Design review of a minibinder against Selenoprotein F

The target was Selenoprotein F from Bdelloidea, possibly a single domain of it. Its binding site combined helices and loops with a short strand, mixing hydrophobic side chains with charged ones.

Target sequence: MHSVKFLTVFFGQLLLRIVFVTSDSLSSIQCLDRGFSPDNLLCSNCHDLKQFKLNELENTCQQCCTLTDNEEDKTIKYHRAILTLCKCKFGRYPQIEAFINSKRPQRFPTFSFKHVAGAEPVLHLYNDEDEEIQSLGIEKWDTDTLTTFLEENLRV

The starting binder had 90 residues: GPLSMKEIAKILSDTFVDNLDDDEKKEYEELKKKAKEKKGKEKEEAKAELRSYVQRQNVKFLSKLGGMFTPELQQKVQDILMDEMEAFLQ

Structure prediction before any mutation:
């Protein structure tokens, strides 16, 4: 990232007309608006897009990545998942209610359900420091899709 | 220049099938065939099975990319795939 030798201070140095001739990084907000999660994006993982025939995304990925120096598992998995939903809305989300009331949650020791008054169904995802690093609206998910997500994305 | 969310969602949805393995492609084609050929209640059941399959496979696909994409983008990809599936079934 040597193309950005001068950090843009907000008022910039009134005396300088610095022309940045390269398109380097995007801001966190710009990346979120495009659909990348910069806080979860290893720069080395941008090269993995090629194997999925997603080469067109590589440049934007590189402009949004923030994490470096992870040479092992490049797949991010979560340590804990909490589903929040108002029990008053179970009738509106019968597939999610079916998951909650089934034996399927027992397969996922780090998953829990939490009643939250007025809440739409949201899956909250935590790292191994118990920080929430992502949340997903799951209104349209069926029981099997939720099960598949937990199978693929929860770390044991 | 950098791609927009709309452009990224389209690229992801267009590559979905390319990232199914051979067995998954066969299953997808069989589910589409059933949803198109069945009648009445069996057709509605086949459409639900196909919808569930596409949702689950998209979760698997995006999960291989780690947490690099926002929930908004992931949902937009799923919406595109569902719309294309419904158009196919008409």
């Amino acid at each position: 990232m040597h193309s950005v030798k001068f950090l843009t201070v907000f008022f910039g140095q009134l005396l300088l007309r610095i022309v940045f001739v390269t398109s380097d990084s995007l801001s966190s907000i710009q990346c979120l608006d495009r659909g990348f999660s910069p806080d979860n994006l290893l720069c080395s993982n941008c090269h993995d897009l090629k194997q999925f025939k997603l080469n067109e995304l590589e440049n934007t990925c590189q402009q949004c990545c923030t994490l470096t120096d992870n040479e092992e598992d490049k797949t991010i998995k979560y340590h804990r998942a909490i589903l929040t939903l108002c029990k008053c809305k179970f009738g509106r989300y019968p597939q999610i209610e079916a998951f909650i009331n089934s034996k399927r949650p027992q397969r996922f020791p780090t998953f829990s359900f939490k009643h939250v008054a007025g809440a739409e169904p949201v899956l909250h995802l935590y790292n191994d420091e118990d920080e929430e690093i992502q949340s997903l609206g799951i209104e349209k998910w069926d029981t099997d899709t939720l099960t598949t997500f937990l199978e693929e994305n929860l770390r044991v | 220049g950098p791609l927009s969310m709309k452009e990224i969602a389209k690229i992801l949805s267009d590559t979905f099938v390319d990232n199914l393995d051979d067995d998954e492609k066969k299953e997808y084609e069989e589910l589409k065939k059933k949803a198109k050929e069945k009648k009445g209640k069996e057709k509605e059941e086949a459409k639900a099975e196909l919808r569930s399959y596409v949702q689950r496979q998209n979760v698997k696909f995006l999960s291989k990319l780690g947490g690099m994409f926002t929930p908004e983008l992931q949902q937009k990809v799923q919406d595109i795939l569902m719309d294309e599936m419904e158009a196919f079934l008409q």

The binder's helix 1 lay against target Leu54 and Leu57, its helix 3 met target Phe52 and the stretch from Lys140 to Asn153, and the following loop paired with target Gly35 and Ser37. Its helix 4 began beside target Gln134 and Leu136. All structures and outcomes were computed predictions, with nothing measured. Each trial was compared with the parent, the best design up to that point.

In trial 1, the Thr15Ser mutant was predicted to bind about as well as the parent. Serine touched target Leu54 from helix 1 as threonine had, suggesting that the methyl group was dispensable. The parent was kept.

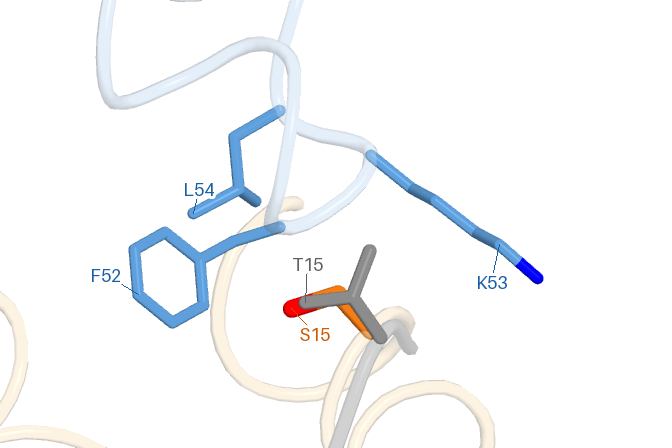
Thr15Ser is shown near target Phe52, Lys53 and Leu54, with the old side chain gray, the new one orange and target residues blue. Throughout, dashed lines are the polar contacts of just the one model drawn; the text goes by what most predictions agree on, which may be fewer bonds.

In trial 2, the binder bearing Glu72Val performed like the parent in the prediction and was set aside. Neither residue made steady contact with the target from helix 4, which probably explained why the charge mattered little.

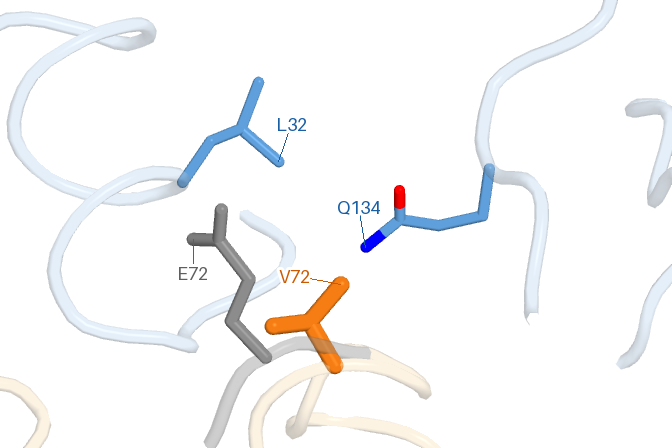
Glu72Val is shown with target Leu32 and Gln134.

With Pro2Ile/Ile11Tyr in trial 3, predicted engagement was preserved. In helix 1, Tyr11 kept the contacts with target Glu56 and Leu57 and added hydrogen bonds to the nearby target backbone. However, binder position 2 lost target Leu26 and Gln63, and binder Leu3 lost its backbone hydrogen bonds. Gains and losses may have cancelled, and the parent stayed.

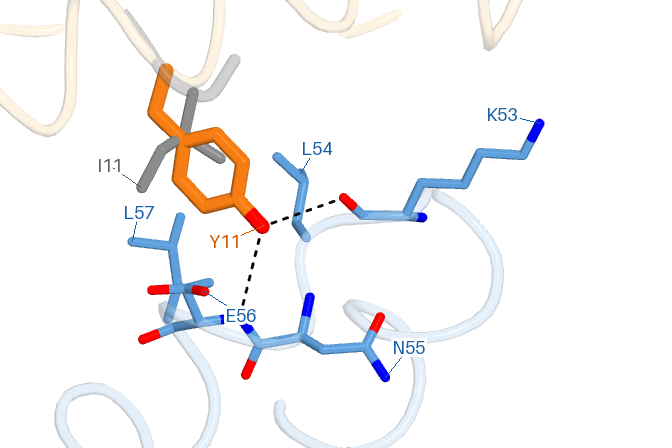
Ile11Tyr is shown with target Lys53 through Leu57.

In trial 4, the Ile8Phe/Thr70Leu mutant was expected to bind less avidly than the parent and was dropped. Binder Phe8 added contact with target Thr60. In the loop, Leu70 touched more of the target but lacked the backbone hydrogen bond to target Ser37. Extra bulk may have disturbed that pairing, although the mutations were not tested separately.

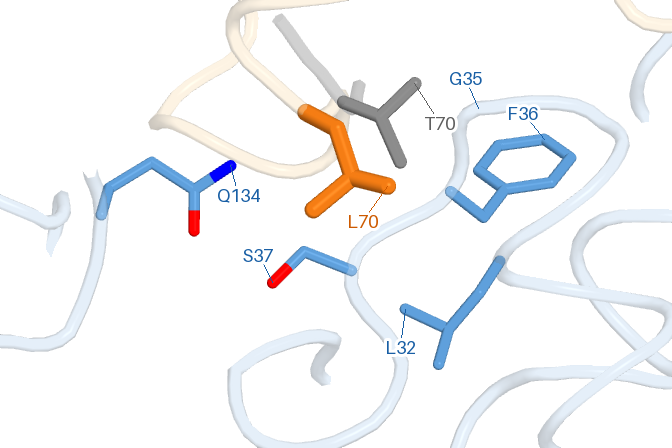
Thr70Leu is shown with target Leu32, Gly35, Phe36 and Ser37.

In trial 5, the binder bearing Pro71Gly/Gln74Met was predicted to outperform the parent and replaced it. At the start of helix 4, proline had rested on target Gln134 and Leu136, which glycine only grazed. Met74 brushed target Leu136, where glutamine had made no steady contact. Removing the rigid ring may have eased the fit against the strand, but the contacts did not clearly explain the gain or single out either mutation.

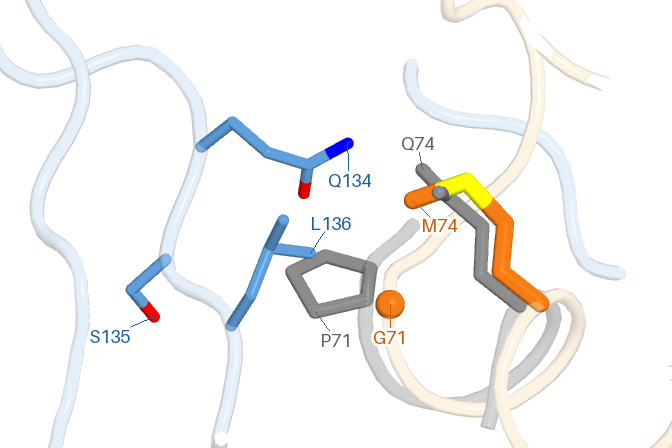
Pro71Gly/Gln74Met is shown with target Gln134, Ser135 and Leu136.

With Thr15Val/Ser63Val in trial 6, predicted engagement was impaired, and the parent was retained. Binder position 15 shifted from target Phe52 toward Leu54. In helix 3, Val63 leaned on target Phe149, whereas serine had hydrogen-bonded to target Asn153. Losing that bond was a plausible cost, though both mutations removed a hydroxyl.

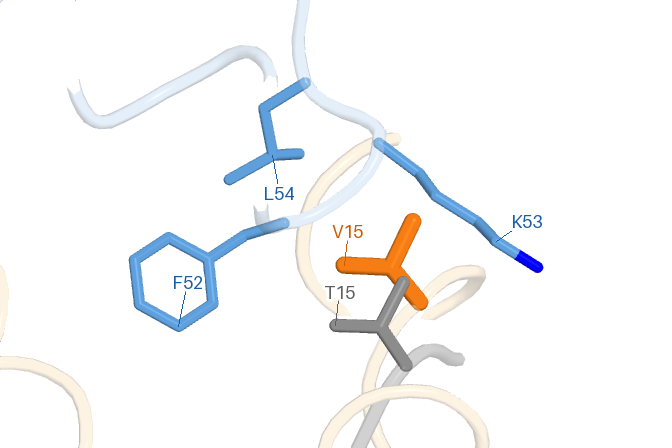
Thr15Val is shown with target Phe52, Lys53 and Leu54.

In trial 7, the Ser52Arg/Phe61Lys mutant was predicted to bind less avidly and was discarded. Arginine touched target Asp142 without the hydrogen bond that serine had made. Further along helix 3, lysine scarcely reached target Phe52, against which the binder's phenylalanine had packed. Either the lost bond or the lost aromatic contact could have been responsible.

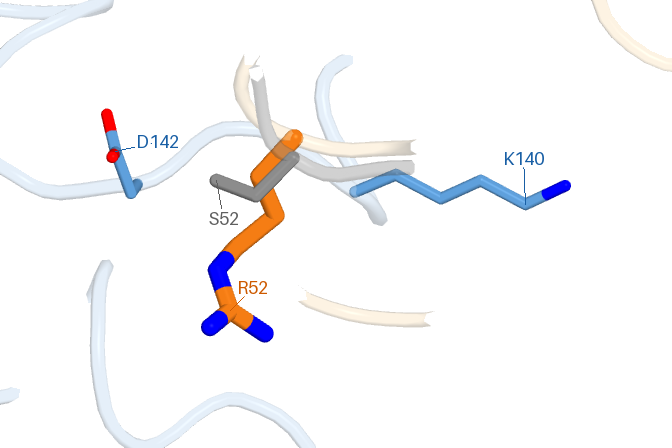
Ser52Arg is shown with target Lys140 and Asp142, with the old binder laid onto the new pose.

In trial 8, the binder bearing Gly67Asp/Met74Thr underperformed the parent in the prediction and was not kept. The loop glycine's backbone hydrogen bond to target Asn40 gave way to glancing contacts, while position 74 remained in only faint contact. Binder Arg56 also lost its packing on target Asp144, Thr145 and Thr148. An unpartnered charge or threonine's lower helix propensity may have contributed.

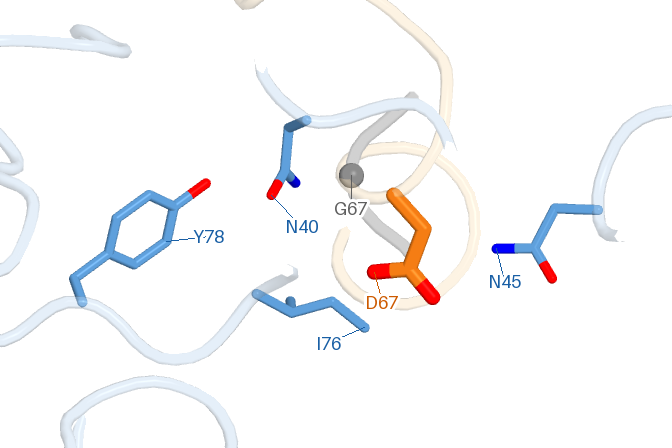
Gly67Asp is shown with target Asn40, Asn45, Ile76 and Tyr78.

With Gly67Leu in trial 9, predicted engagement was preserved, and the parent stayed. Leucine also gave up the hydrogen bond to target Asn40, but lay against that residue and target Ile76 and Tyr78. The position apparently had room for a side chain, with hydrophobic packing perhaps repaying the lost bond.

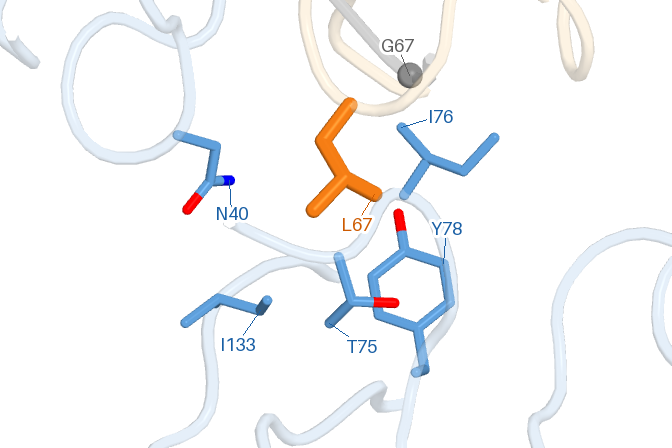
Gly67Leu is shown with target Asn40, Ile76 and Tyr78.

In trial 10, the Gln78Met mutant was expected to bind more avidly and became the parent. Glutamine in helix 4 had grazed target Lys140 and Trp141, and methionine grazed only the tryptophan. Meanwhile, binder Gly71 gained a backbone hydrogen bond to target Gln134. A nonpolar side chain may have suited the aromatic ring and helped the helix settle, since the direct contact alone explained little.

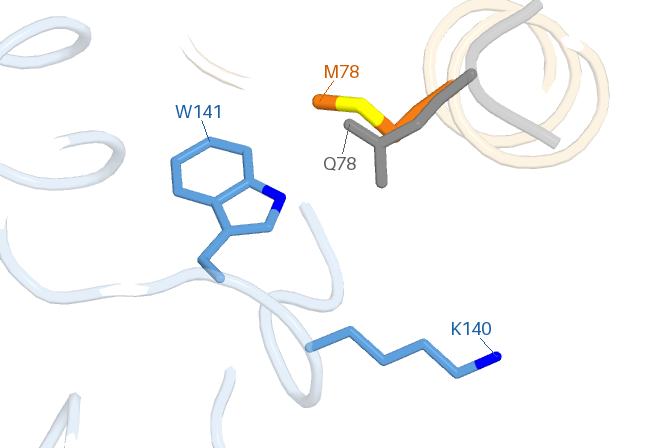
Gln78Met is shown with target Lys140 and Trp141.

In trial 11, the binder bearing Leu3Arg/Thr15Asp was predicted to underperform the parent and was dropped. Near the binder's amino terminus, Arg3 traded packing on target Leu57 for a salt bridge to target Glu56 and a backbone hydrogen bond to target Arg34. Position 15 moved from target Lys53 to Leu54. Placing a carboxylate against leucine, or losing hydrophobic contact, may have outweighed the new bonds.

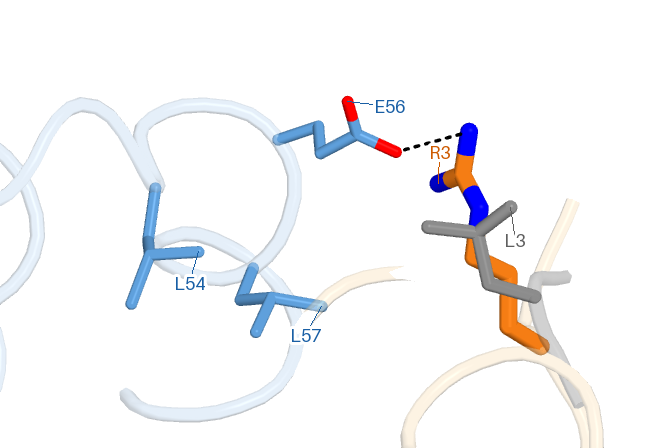
Leu3Arg is shown with target Leu54, Glu56 and Leu57.

With Gln55Leu/Phe69Met in trial 12, predicted engagement was severely impaired, and the pair was rejected. Gln55 in helix 3 had hydrogen-bonded to target Thr145 and the backbone of target Lys140 and Asp142, which a leucine side chain cannot do. In the loop, Met69 kept the backbone bond to target Gln134 but lost the ring's contact with target Phe36, and binder Gly71 lost its bond. The polar and aromatic losses could both have mattered.

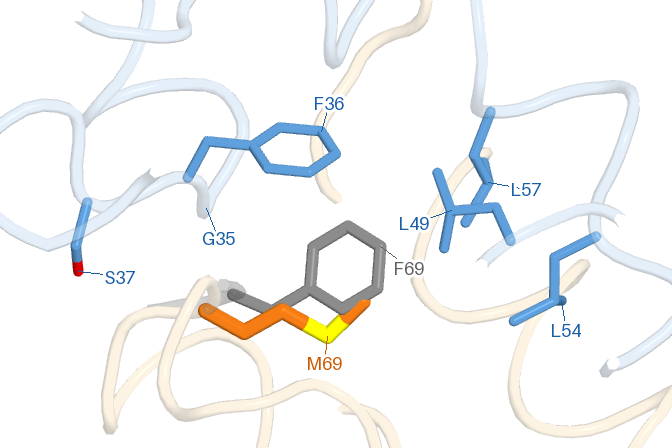
Phe69Met is shown with target Phe36, Leu49, Leu54 and Leu57.

In trial 13, the Lys60Ala/Leu65Ala mutant was predicted to bind far less avidly and was discarded. Binder Lys60 had lain across target Thr148 and Glu152, while alanine only brushed the former. Ala65 still touched target Phe52, with a much smaller side chain, and binder Phe69 lost target Phe36. Trimming helix 3 at both places may have loosened the surrounding packing.

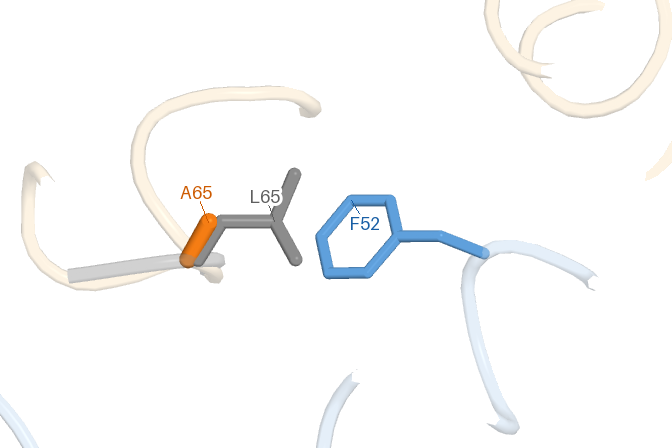
Leu65Ala is shown with target Phe52.

In trial 14, the binder bearing Gly71Gln fell far below the parent in the prediction and was not kept. Glutamine touched target Leu136 and hydrogen-bonded to the backbone of target Gly137, but glycine's backbone bond to target Gln134 disappeared. This single mutation suggested that close backbone approach mattered more here than added side-chain contacts.

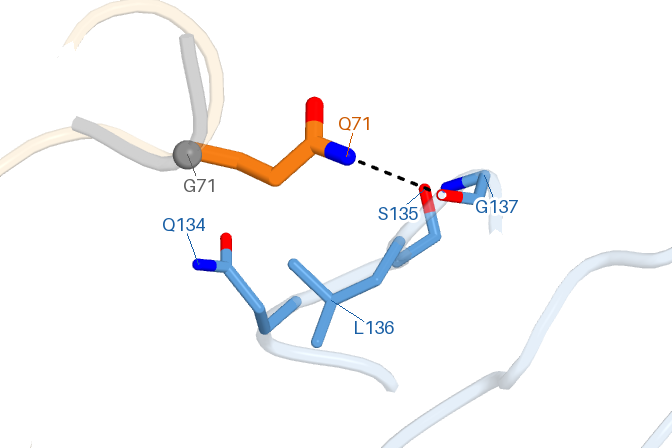
Gly71Gln is shown with target Gln134 through Gly137.

With Ile8Tyr/Leu12Ile in trial 15, predicted engagement was enhanced, and both mutations were carried forward. In the parent, Ile8 had touched only target Leu57. Tyrosine also reached target Arg34, Phe36 and Thr60, hydrogen-bonding to the last, while Ile12 kept target Leu54 and added Leu57. A ring with a polar tip seemed suited to this mixed surface, where phenylalanine had earlier made no such bond, but neither mutation was tested alone.

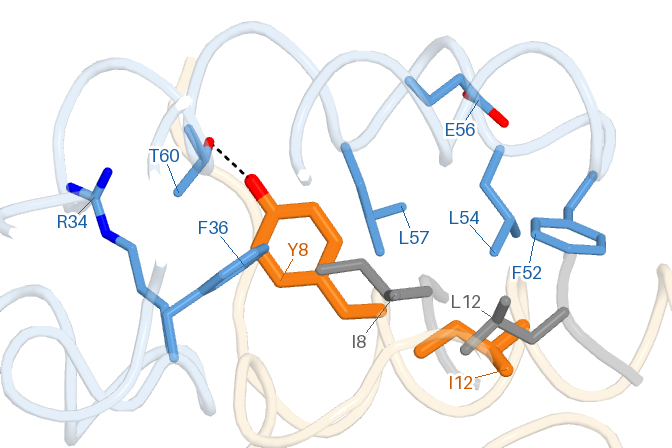
Ile8Tyr/Leu12Ile is shown with target Arg34, Phe36, Leu54, Leu57 and Thr60.

In trial 16, the Met5Asn/Lys60Thr mutant was expected to bind much as the parent did and was not adopted. Asn5 in helix 1 kept target Arg34 but lost Asp33 and Gly35. Binder Thr60 lost target Thr148 and gained a hydrogen bond to target Glu152, perhaps in compensation. Lysine itself therefore seemed unnecessary there.

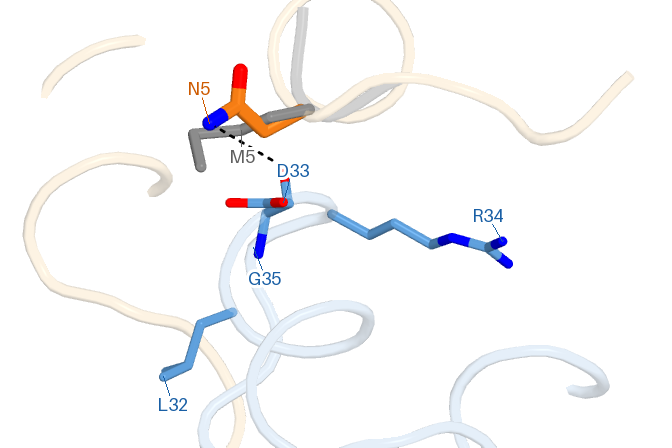
Met5Asn is shown with target Leu32 through Gly35.

The best design came from trial 15 and carried Ile8Tyr/Leu12Ile/Pro71Gly/Gln74Met/Gln78Met. It was predicted to be far better than the starting binder, with a confidently modelled interface.

Final sequence: GPLSMKEYAKIISDTFVDNLDDDEKKEYEELKKKAKEKKGKEKEEAKAELRSYVQRQNVKFLSKLGGMFTGELMQKVMDILMDEMEAFLQ

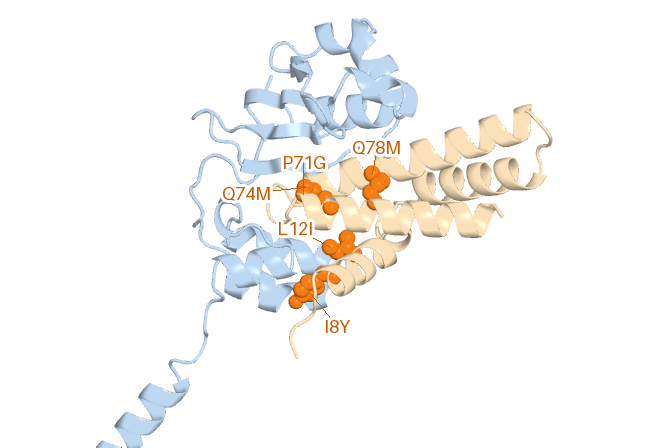
The final complex is shown with the target pale blue, the binder pale orange and the side chains that differ from the start as orange spheres.

The predictions favored a binder that covered target Phe36, Leu54 and Leu57 with aromatic and branched hydrophobic side chains, here Tyr8, Ile12 and Phe69, and flanked target Phe52 with Phe61 and Leu65. They favored keeping hydrogen-bonding side chains at binder positions 52, 55 and 63, facing target Asp142, Thr145 and Asn153 respectively, along with the loop's backbone pairing at Thr70. These preferences came from paired mutations, as did Met74, so individual contributions remained uncertain. The clearest evidence supported glycine at binder position 71, beside the target strand, and methionine at 78, near target Trp141. Binder positions 5, 60, 67 and 72 tolerated some change. The predictions argued against a long side chain at 71, charges against hydrophobic target residues, trimming positions 60 and 65 together, and trading established hydrogen bonds on helix 3 for nonpolar contact.